Substitutions in a minibinder against halocyanin

The target was halocyanin from Halobacteria.

Target sequence: MERRQVLKTAGILATGGVTGLAGCSSSGNGDGGGEPTTTETQETAGGSGDSNTVMMVTDGSEYYFDPIGLFIESGETVTFEIQSGSHSATAYKEGTSSASVTRIPESAETFNSETLSEQGATFEHTFETTGTYDYFCIPHKTLGMVGRIVVGEPGGPAEGSMPPDGDVPESQTIVDQGSVSYSSFSG

Starting binder, the first template: DEFLERHLENMSDDDLDFFLEYLAENYDPFKLYQFINDAKYISGSQKIRIIMMMDRVLERLKRR

Co-folded model of the target and the binder:
Amino acid sequence: MERRQVLKTAGILATGGVTGLAGCSSSGNGDGGGEPTTTETQETAGGSGDSNTVMMVTDGSEYYFDPIGLFIESGETVTFEIQSGSHSATAYKEGTSSASVTRIPESAETFNSETLSEQGATFEHTFETTGTYDYFCIPHKTLGMVGRIVVGEPGGPAEGSMPPDGDVPESQTIVDQGSVSYSSFSG
Amino acid sequence: DEFLERHLENMSDDDLDFFLEYLAENYDPFKLYQFINDAKYISGSQKIRIIMMMDRVLERLKRR
């Protein structure tokens, strides 16, 4: 409302101050214009960590995180969201819930969303310590519902082996691809 | 707990559905999942069966 009108007025007043003739106009490198915008859904495949959402999914008899592998930079936040079913995002850190092994960096903060059951429910965690983080779903641990997040670069006790409850993408594959979807990993 | 685990493993689908619904209404469902996952006397295939039925029960309870 009024806040938008103020911005338009301020924009007009600022036109006289800009003399960046060359830098702003050199946009010849495939800067795709987003004209058919329905909503601000940022599901572009090329995102370099802008899409830090991991969906927690029940699909028939499959239970999974999607993407099952995700690369982020230190200090970024991942959102775990229920797409369907009841799930948790729980770090492999001894002392956290039913985790019997540690598969996150030793100095890393652990996390446990506890069980979320409502479609669209979310849990957020900000990853500061560099390294490899393996995590699982408490309800579906025995069914192999596990995932991996690489923060900055691979490292820590998760490297060199797989979680006891299931398989995740290799850390270097996650780094190279930015994210590894469940379907591409499971075939 | 061996007795209870073997009982759960051997219940018919109808009896298990009823029992899990009762437990979910009167106890913390989070604890039920942990119990099944940590069970020593329930086979892997039966854990899958029980967990999938718990999922259905919880979805049903959400809708009333």

All structures and outcomes here were computed predictions, and none was measured.

The first design changed binder asparagine 37 to glutamine, and predicted affinity fell. Asn37, in helix 3, had hydrogen bonded to the backbone of target Ile138, Pro139 and Thr142, and to the Thr142 side chain. The variant could not be placed reliably, but glutamine's extra methylene may have carried the amide out of position.

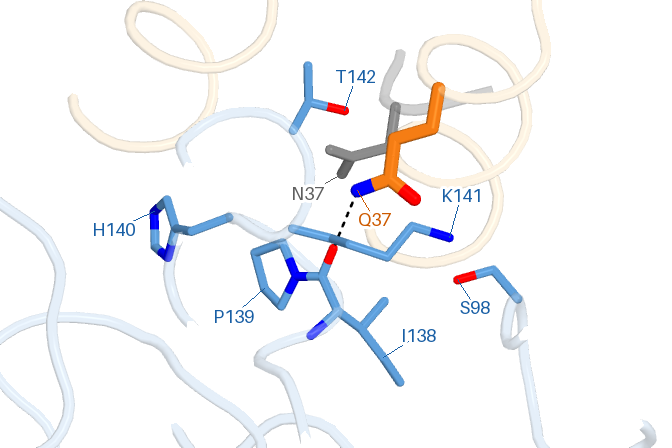
Asparagine 37 to glutamine beside target Ile138 to Thr142, with the old side chain gray, the new one orange and target residues blue. Each close-up shows one of several predicted models, with close polar atoms joined by dashes; the text goes by what most predictions agree on, which may be fewer bonds.

Changing phenylalanine 30 to valine, also in helix 3, gave a predicted loss. The ring had rested against target Glu114, Thr115 and Ile138, a surface that the short, branched valine probably could not span. No dependable binding arrangement emerged.

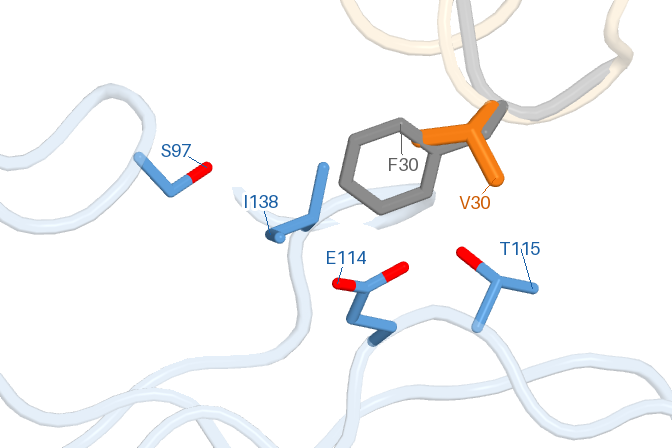
Phenylalanine 30 to valine, overlaid on the template's pose, near target Glu114, Thr115 and Ile138.

Methionine 52 to lysine, in helix 4, was predicted to be harmless. Methionine had packed against target Ser61, whereas lysine only grazed Ser61 and Tyr63. One long, flexible side chain apparently could stand in for another, and the template stayed as it was.

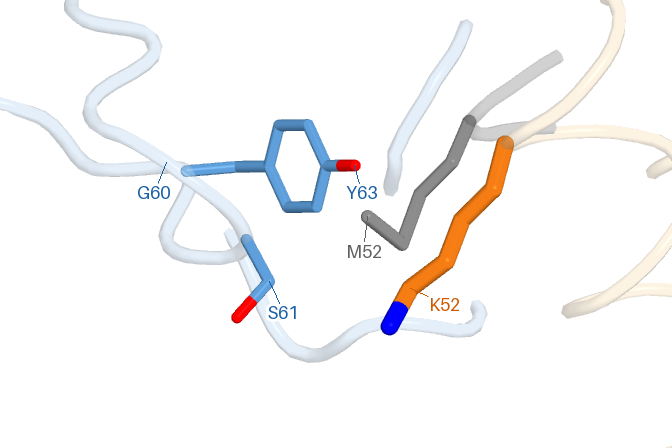
Methionine 52 to lysine near target Gly60, Ser61 and Tyr63.

Phenylalanine 18 to tyrosine, in helix 2, left predicted affinity about level. Neither ring kept a lasting contact with the target, so the added hydroxyl presumably had little to act on.

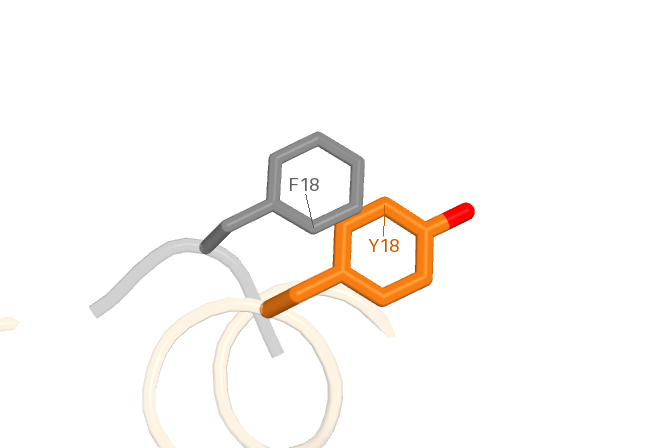
Phenylalanine 18 to tyrosine, with no target residue near enough to draw.

Tyrosine 33 to methionine, in helix 3, brought a predicted gain. Both side chains lay against target Pro139, but the binder shifted. Its Phe30 left target Glu114 and Ile138 and met Ser86, while its Gln34 lost a hydrogen bond to target Ser97. Flexible methionine may have let the helix settle better around the proline, although the contacts alone did not explain the gain. This design became the template.

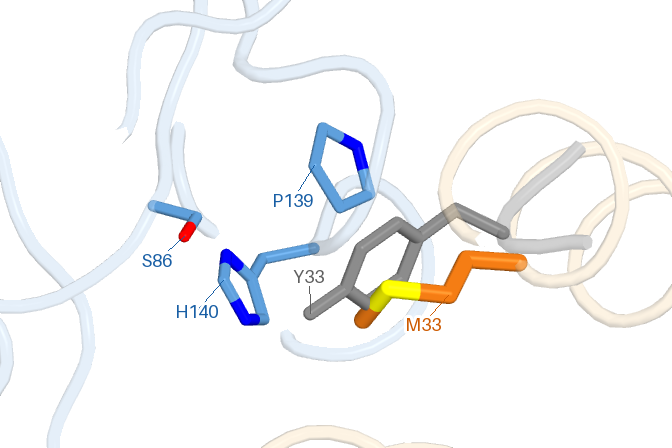
Tyrosine 33 to methionine near target Ser86, Pro139 and His140.

Glutamine 34 to methionine, together with asparagine 37 to serine, was predicted to be harmful. In the template, Gln34 leaned on target Ser98 and Ile138, and Asn37 bonded to the target loop from Ile138 to Thr142. The variant gave no trustworthy complex. Serine may have been too short for those bonds, but the effects of the two substitutions could not be separated.

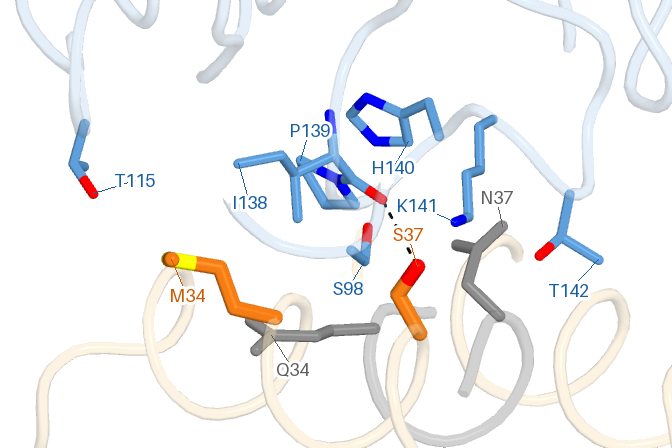
Glutamine 34 to methionine and asparagine 37 to serine near target Ser98, Ile138 and Thr142.

With glycine 44 changed to arginine, in helix 4, predicted affinity rose. Glycine had made no lasting contact, whereas arginine hydrogen bonded to the backbone of target Thr142. The long donor side chain probably added a hold on the loop already engaged by binder Asn37. Arg44 was carried forward.

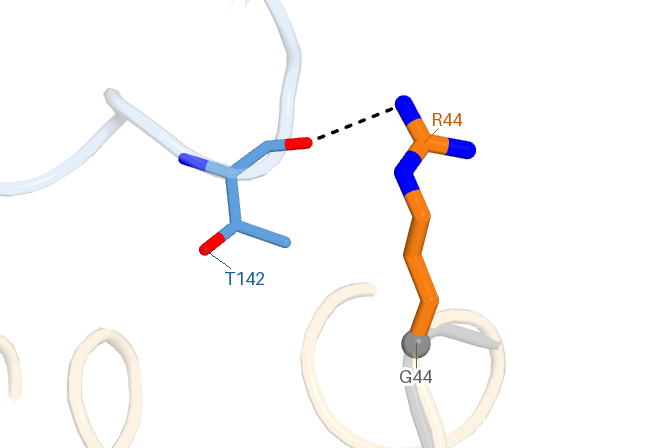
Glycine 44 to arginine near target Thr142, with the earlier binder overlaid on the new pose.

Methionine 52 to serine produced a predicted loss. In this template the methionine lay against target Ser61, Tyr63 and Leu143, and serine merely brushed the latter two. Since lysine had been tolerated earlier, the position seemed to need length more than methionine itself.

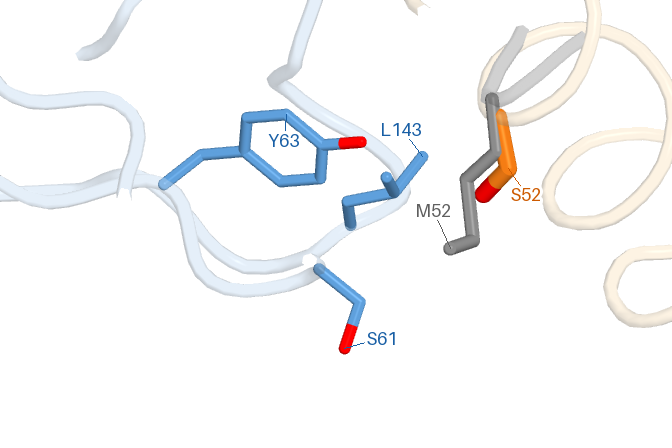
Methionine 52 to serine near target Ser61, Tyr63 and Leu143.

The next design paired aspartate 15 to isoleucine with phenylalanine 35 to valine, and was predicted to be neutral. Binder Asp15, in helix 2, had touched target Met1, and binder Phe35, in helix 3, had touched target Leu21. Neither replacement held a contact, suggesting that these had contributed little in this template. The pair was not kept.

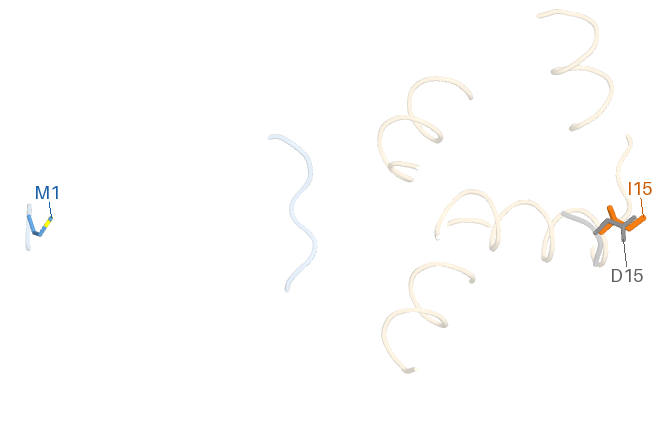
Aspartate 15 to isoleucine near target Met1.

Glutamine 34 to tyrosine was predicted to be helpful. Glutamine had by now rested only on target Ile138, while the ring covered Ser98 as well. Nearby, binder Asn37 gained a hydrogen bond to the backbone of target Lys141 and another from its own backbone to target Thr142. The broad, rigid side chain may have steadied helix 3 against these loops. This design became the template.

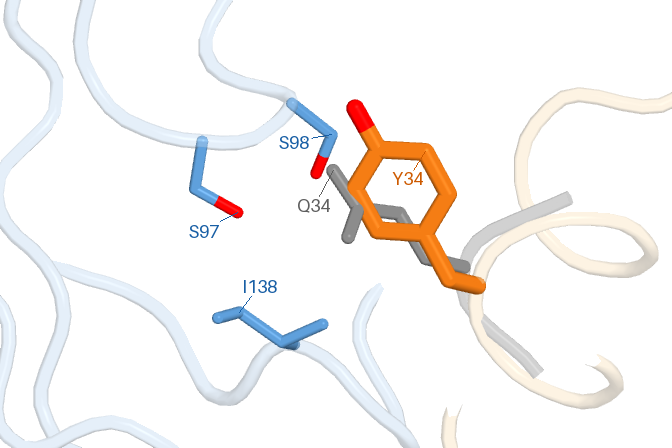
Glutamine 34 to tyrosine near target Ser97, Ser98 and Ile138.

Asparagine 37 to glutamine, made on this template, caused a large predicted loss. Glutamine still bonded to target Thr142 and the Ile138 backbone, but the bonds to the backbone of Pro139, Lys141 and Thr142 disappeared. Binder Asp38 also lost its salt bridge to target Lys141, and binder Lys47 its contact with target Thr142. The same amide on a longer arm seemed to fit the loop poorly and unsettle its neighbours.

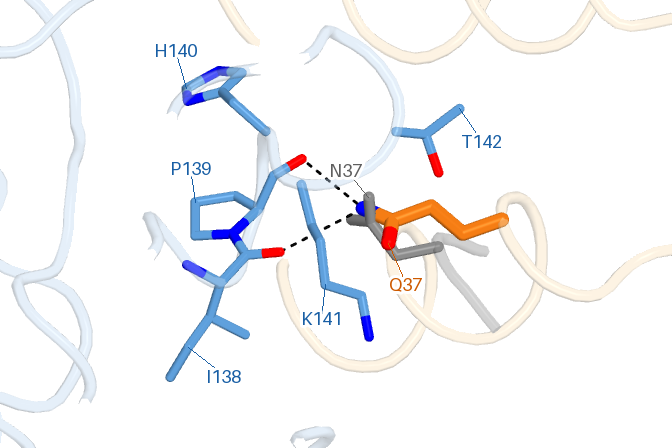
Asparagine 37 to glutamine beside target Ile138 to Thr142.

Leucine 23 to tyrosine, combined with arginine 44 to lysine, gave a large predicted gain. In binder helix 2, Leu23 had contacted target Leu13, and Tyr23 instead met Ala10 in the same target helix. Lys44 packed against target Thr142, which Arg44 had by then only skimmed. Binder Leu8 and Phe35 gained contacts with target Leu13, and binder Tyr27 with target Ala10, although the backbone of binder Asn37 lost its bond to target Thr142. Fuller burial of the nonpolar target helix was a plausible cause, but neither substitution was tested alone. Both entered the template.

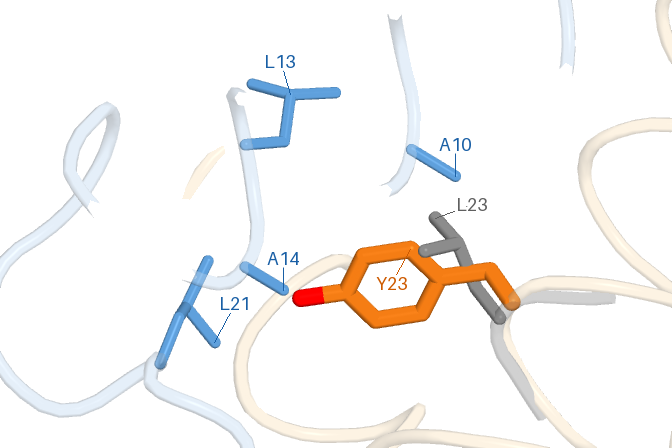
Leucine 23 to tyrosine near target Ala10, Leu13, Ala14 and Leu21.

When tyrosine 22 was changed to valine and aspartate 28 to serine, predicted affinity fell. Tyr22, in helix 2, had covered target Leu7 and Ala10, contacts that valine did not keep. Binder loop position 28 had no lasting contact in either form. Binder Leu4, Leu8 and Tyr27 also lost contacts with target Ile12, Leu13 and Ala10, respectively, while binder Tyr34 gained a hydrogen bond to target Glu114. Looser packing around the target helix was a likely cause, though either substitution could have contributed.

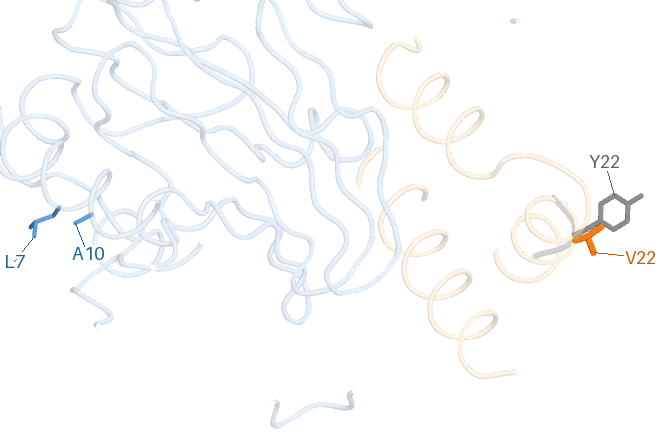
Tyrosine 22 to valine near target Leu7 and Ala10.

Lysine 47 to leucine, in helix 4, was predicted to be very harmful. Lysine had lain against target Thr142, and the variant had no reliable placement. A branched, uncharged side chain may have suited this polar spot poorly, but the old contact hardly explained so large an effect.

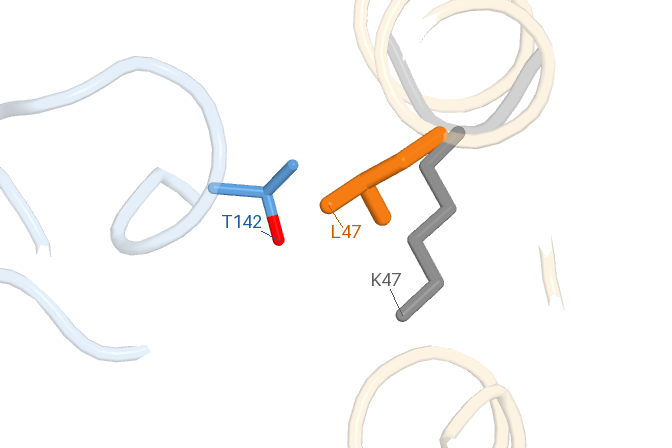
Lysine 47 to leucine, overlaid on the template's pose, near target Thr142.

Aspartate 15 to serine made little difference to predicted affinity. Aspartate had no persistent contact in this template, while serine touched target Met1 and hydrogen bonded to its backbone. Chain ends are often mobile, which may have made the bond worth little. The template kept Asp15.

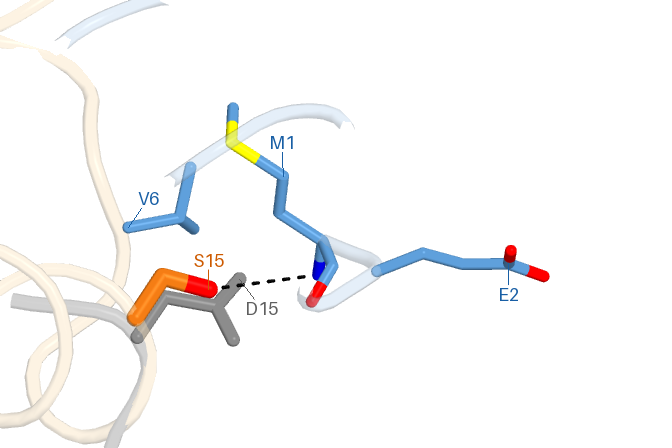
Aspartate 15 to serine near target Met1, Glu2 and Val6.

Tyrosine 34 to phenylalanine was predicted to be harmless. Tyrosine had hydrogen bonded to target Thr115 and rested on Ile138 and Pro139, whereas phenylalanine lay on Ser98 and Ile138 without that bond. The ring therefore seemed to matter more than the hydroxyl. Tyr34 remained in the template.

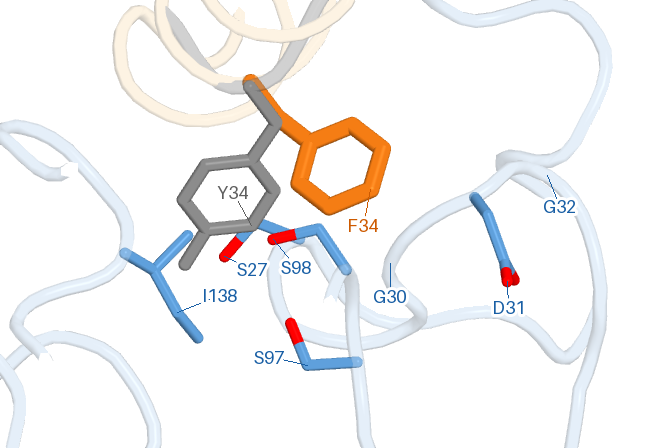
Tyrosine 34 to phenylalanine near target Ser97, Ser98 and Ile138.

Asparagine 37 to glutamine, joined by lysine 47 to glutamine, led to a predicted loss. This time Gln37 kept the hydrogen bonds to the target loop and also reached the backbone of its Lys141. However, Gln47 scarcely met target Thr142, and binder Asp38 lost its salt bridge to target Lys141. Those losses may have outweighed the added bond, though the share of each substitution was unresolved.

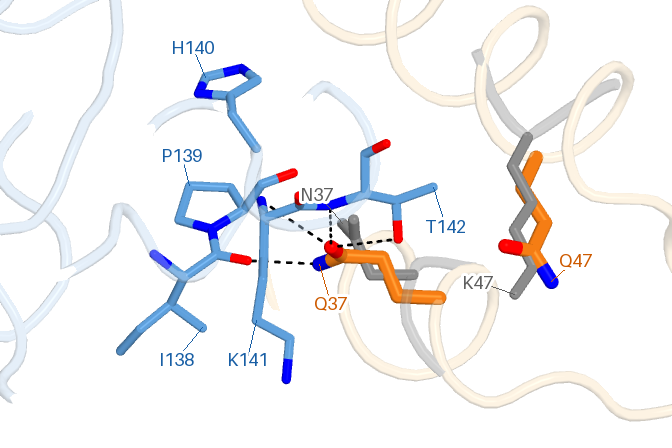
Asparagine 37 to glutamine and lysine 47 to glutamine beside target Ile138 to Thr142.

With aspartate 55 changed to tyrosine, in helix 4, predicted affinity fell sharply. Aspartate had both hydrogen bonded to and packed against target Tyr63 and His140. No credible complex was obtained for the variant, perhaps because a bulky ring could neither fit there nor reproduce the carboxylate's bonds.

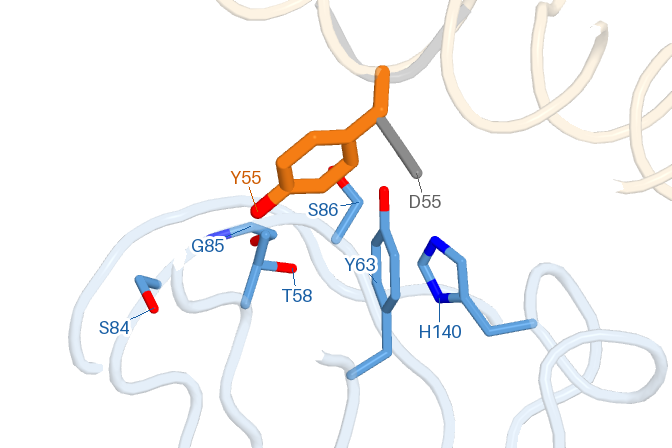
Aspartate 55 to tyrosine, overlaid on the template's pose, near target Tyr63, Ser86 and His140.

The best design overall carried leucine 23 to tyrosine, tyrosine 33 to methionine, glutamine 34 to tyrosine and glycine 44 to lysine. Its interface was modelled with confidence, and its predicted gain over the start was large.

Best binder sequence: DEFLERHLENMSDDDLDFFLEYYAENYDPFKLMYFINDAKYISKSQKIRIIMMMDRVLERLKRR

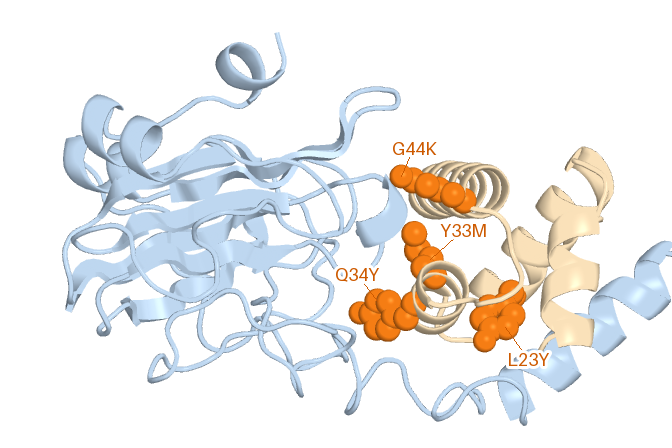
The whole final complex, with the target pale blue, the binder pale orange and side chains that differ from the start as orange spheres.

The predictions favored a binder that held the target loop around Pro139, and the adjoining Thr142 and Leu143, with closely fitted side chains. The preferred polar anchors were Asn37 for the loop backbone and Asp55 for target Tyr63 and His140, with Lys47 against target Thr142 and Asp38 paired with target Lys141. Around them, the binder fared best with aromatic rings at 30 and 34, methionine at 33, a long basic residue at 44 and a long side chain at 52. The best design also covered the nonpolar target helix around Ala10 and Leu13 with aromatic residues, including its Tyr22, Tyr23, Tyr27 and Phe35.

The predictions argued against lengthening binder Asn37, placing a bulky ring at 55 or leucine at 47, shrinking residues 30 or 52, and thinning the cover over the target helix. The substitutions tried at binder positions 15 and 18 offered no predicted benefit.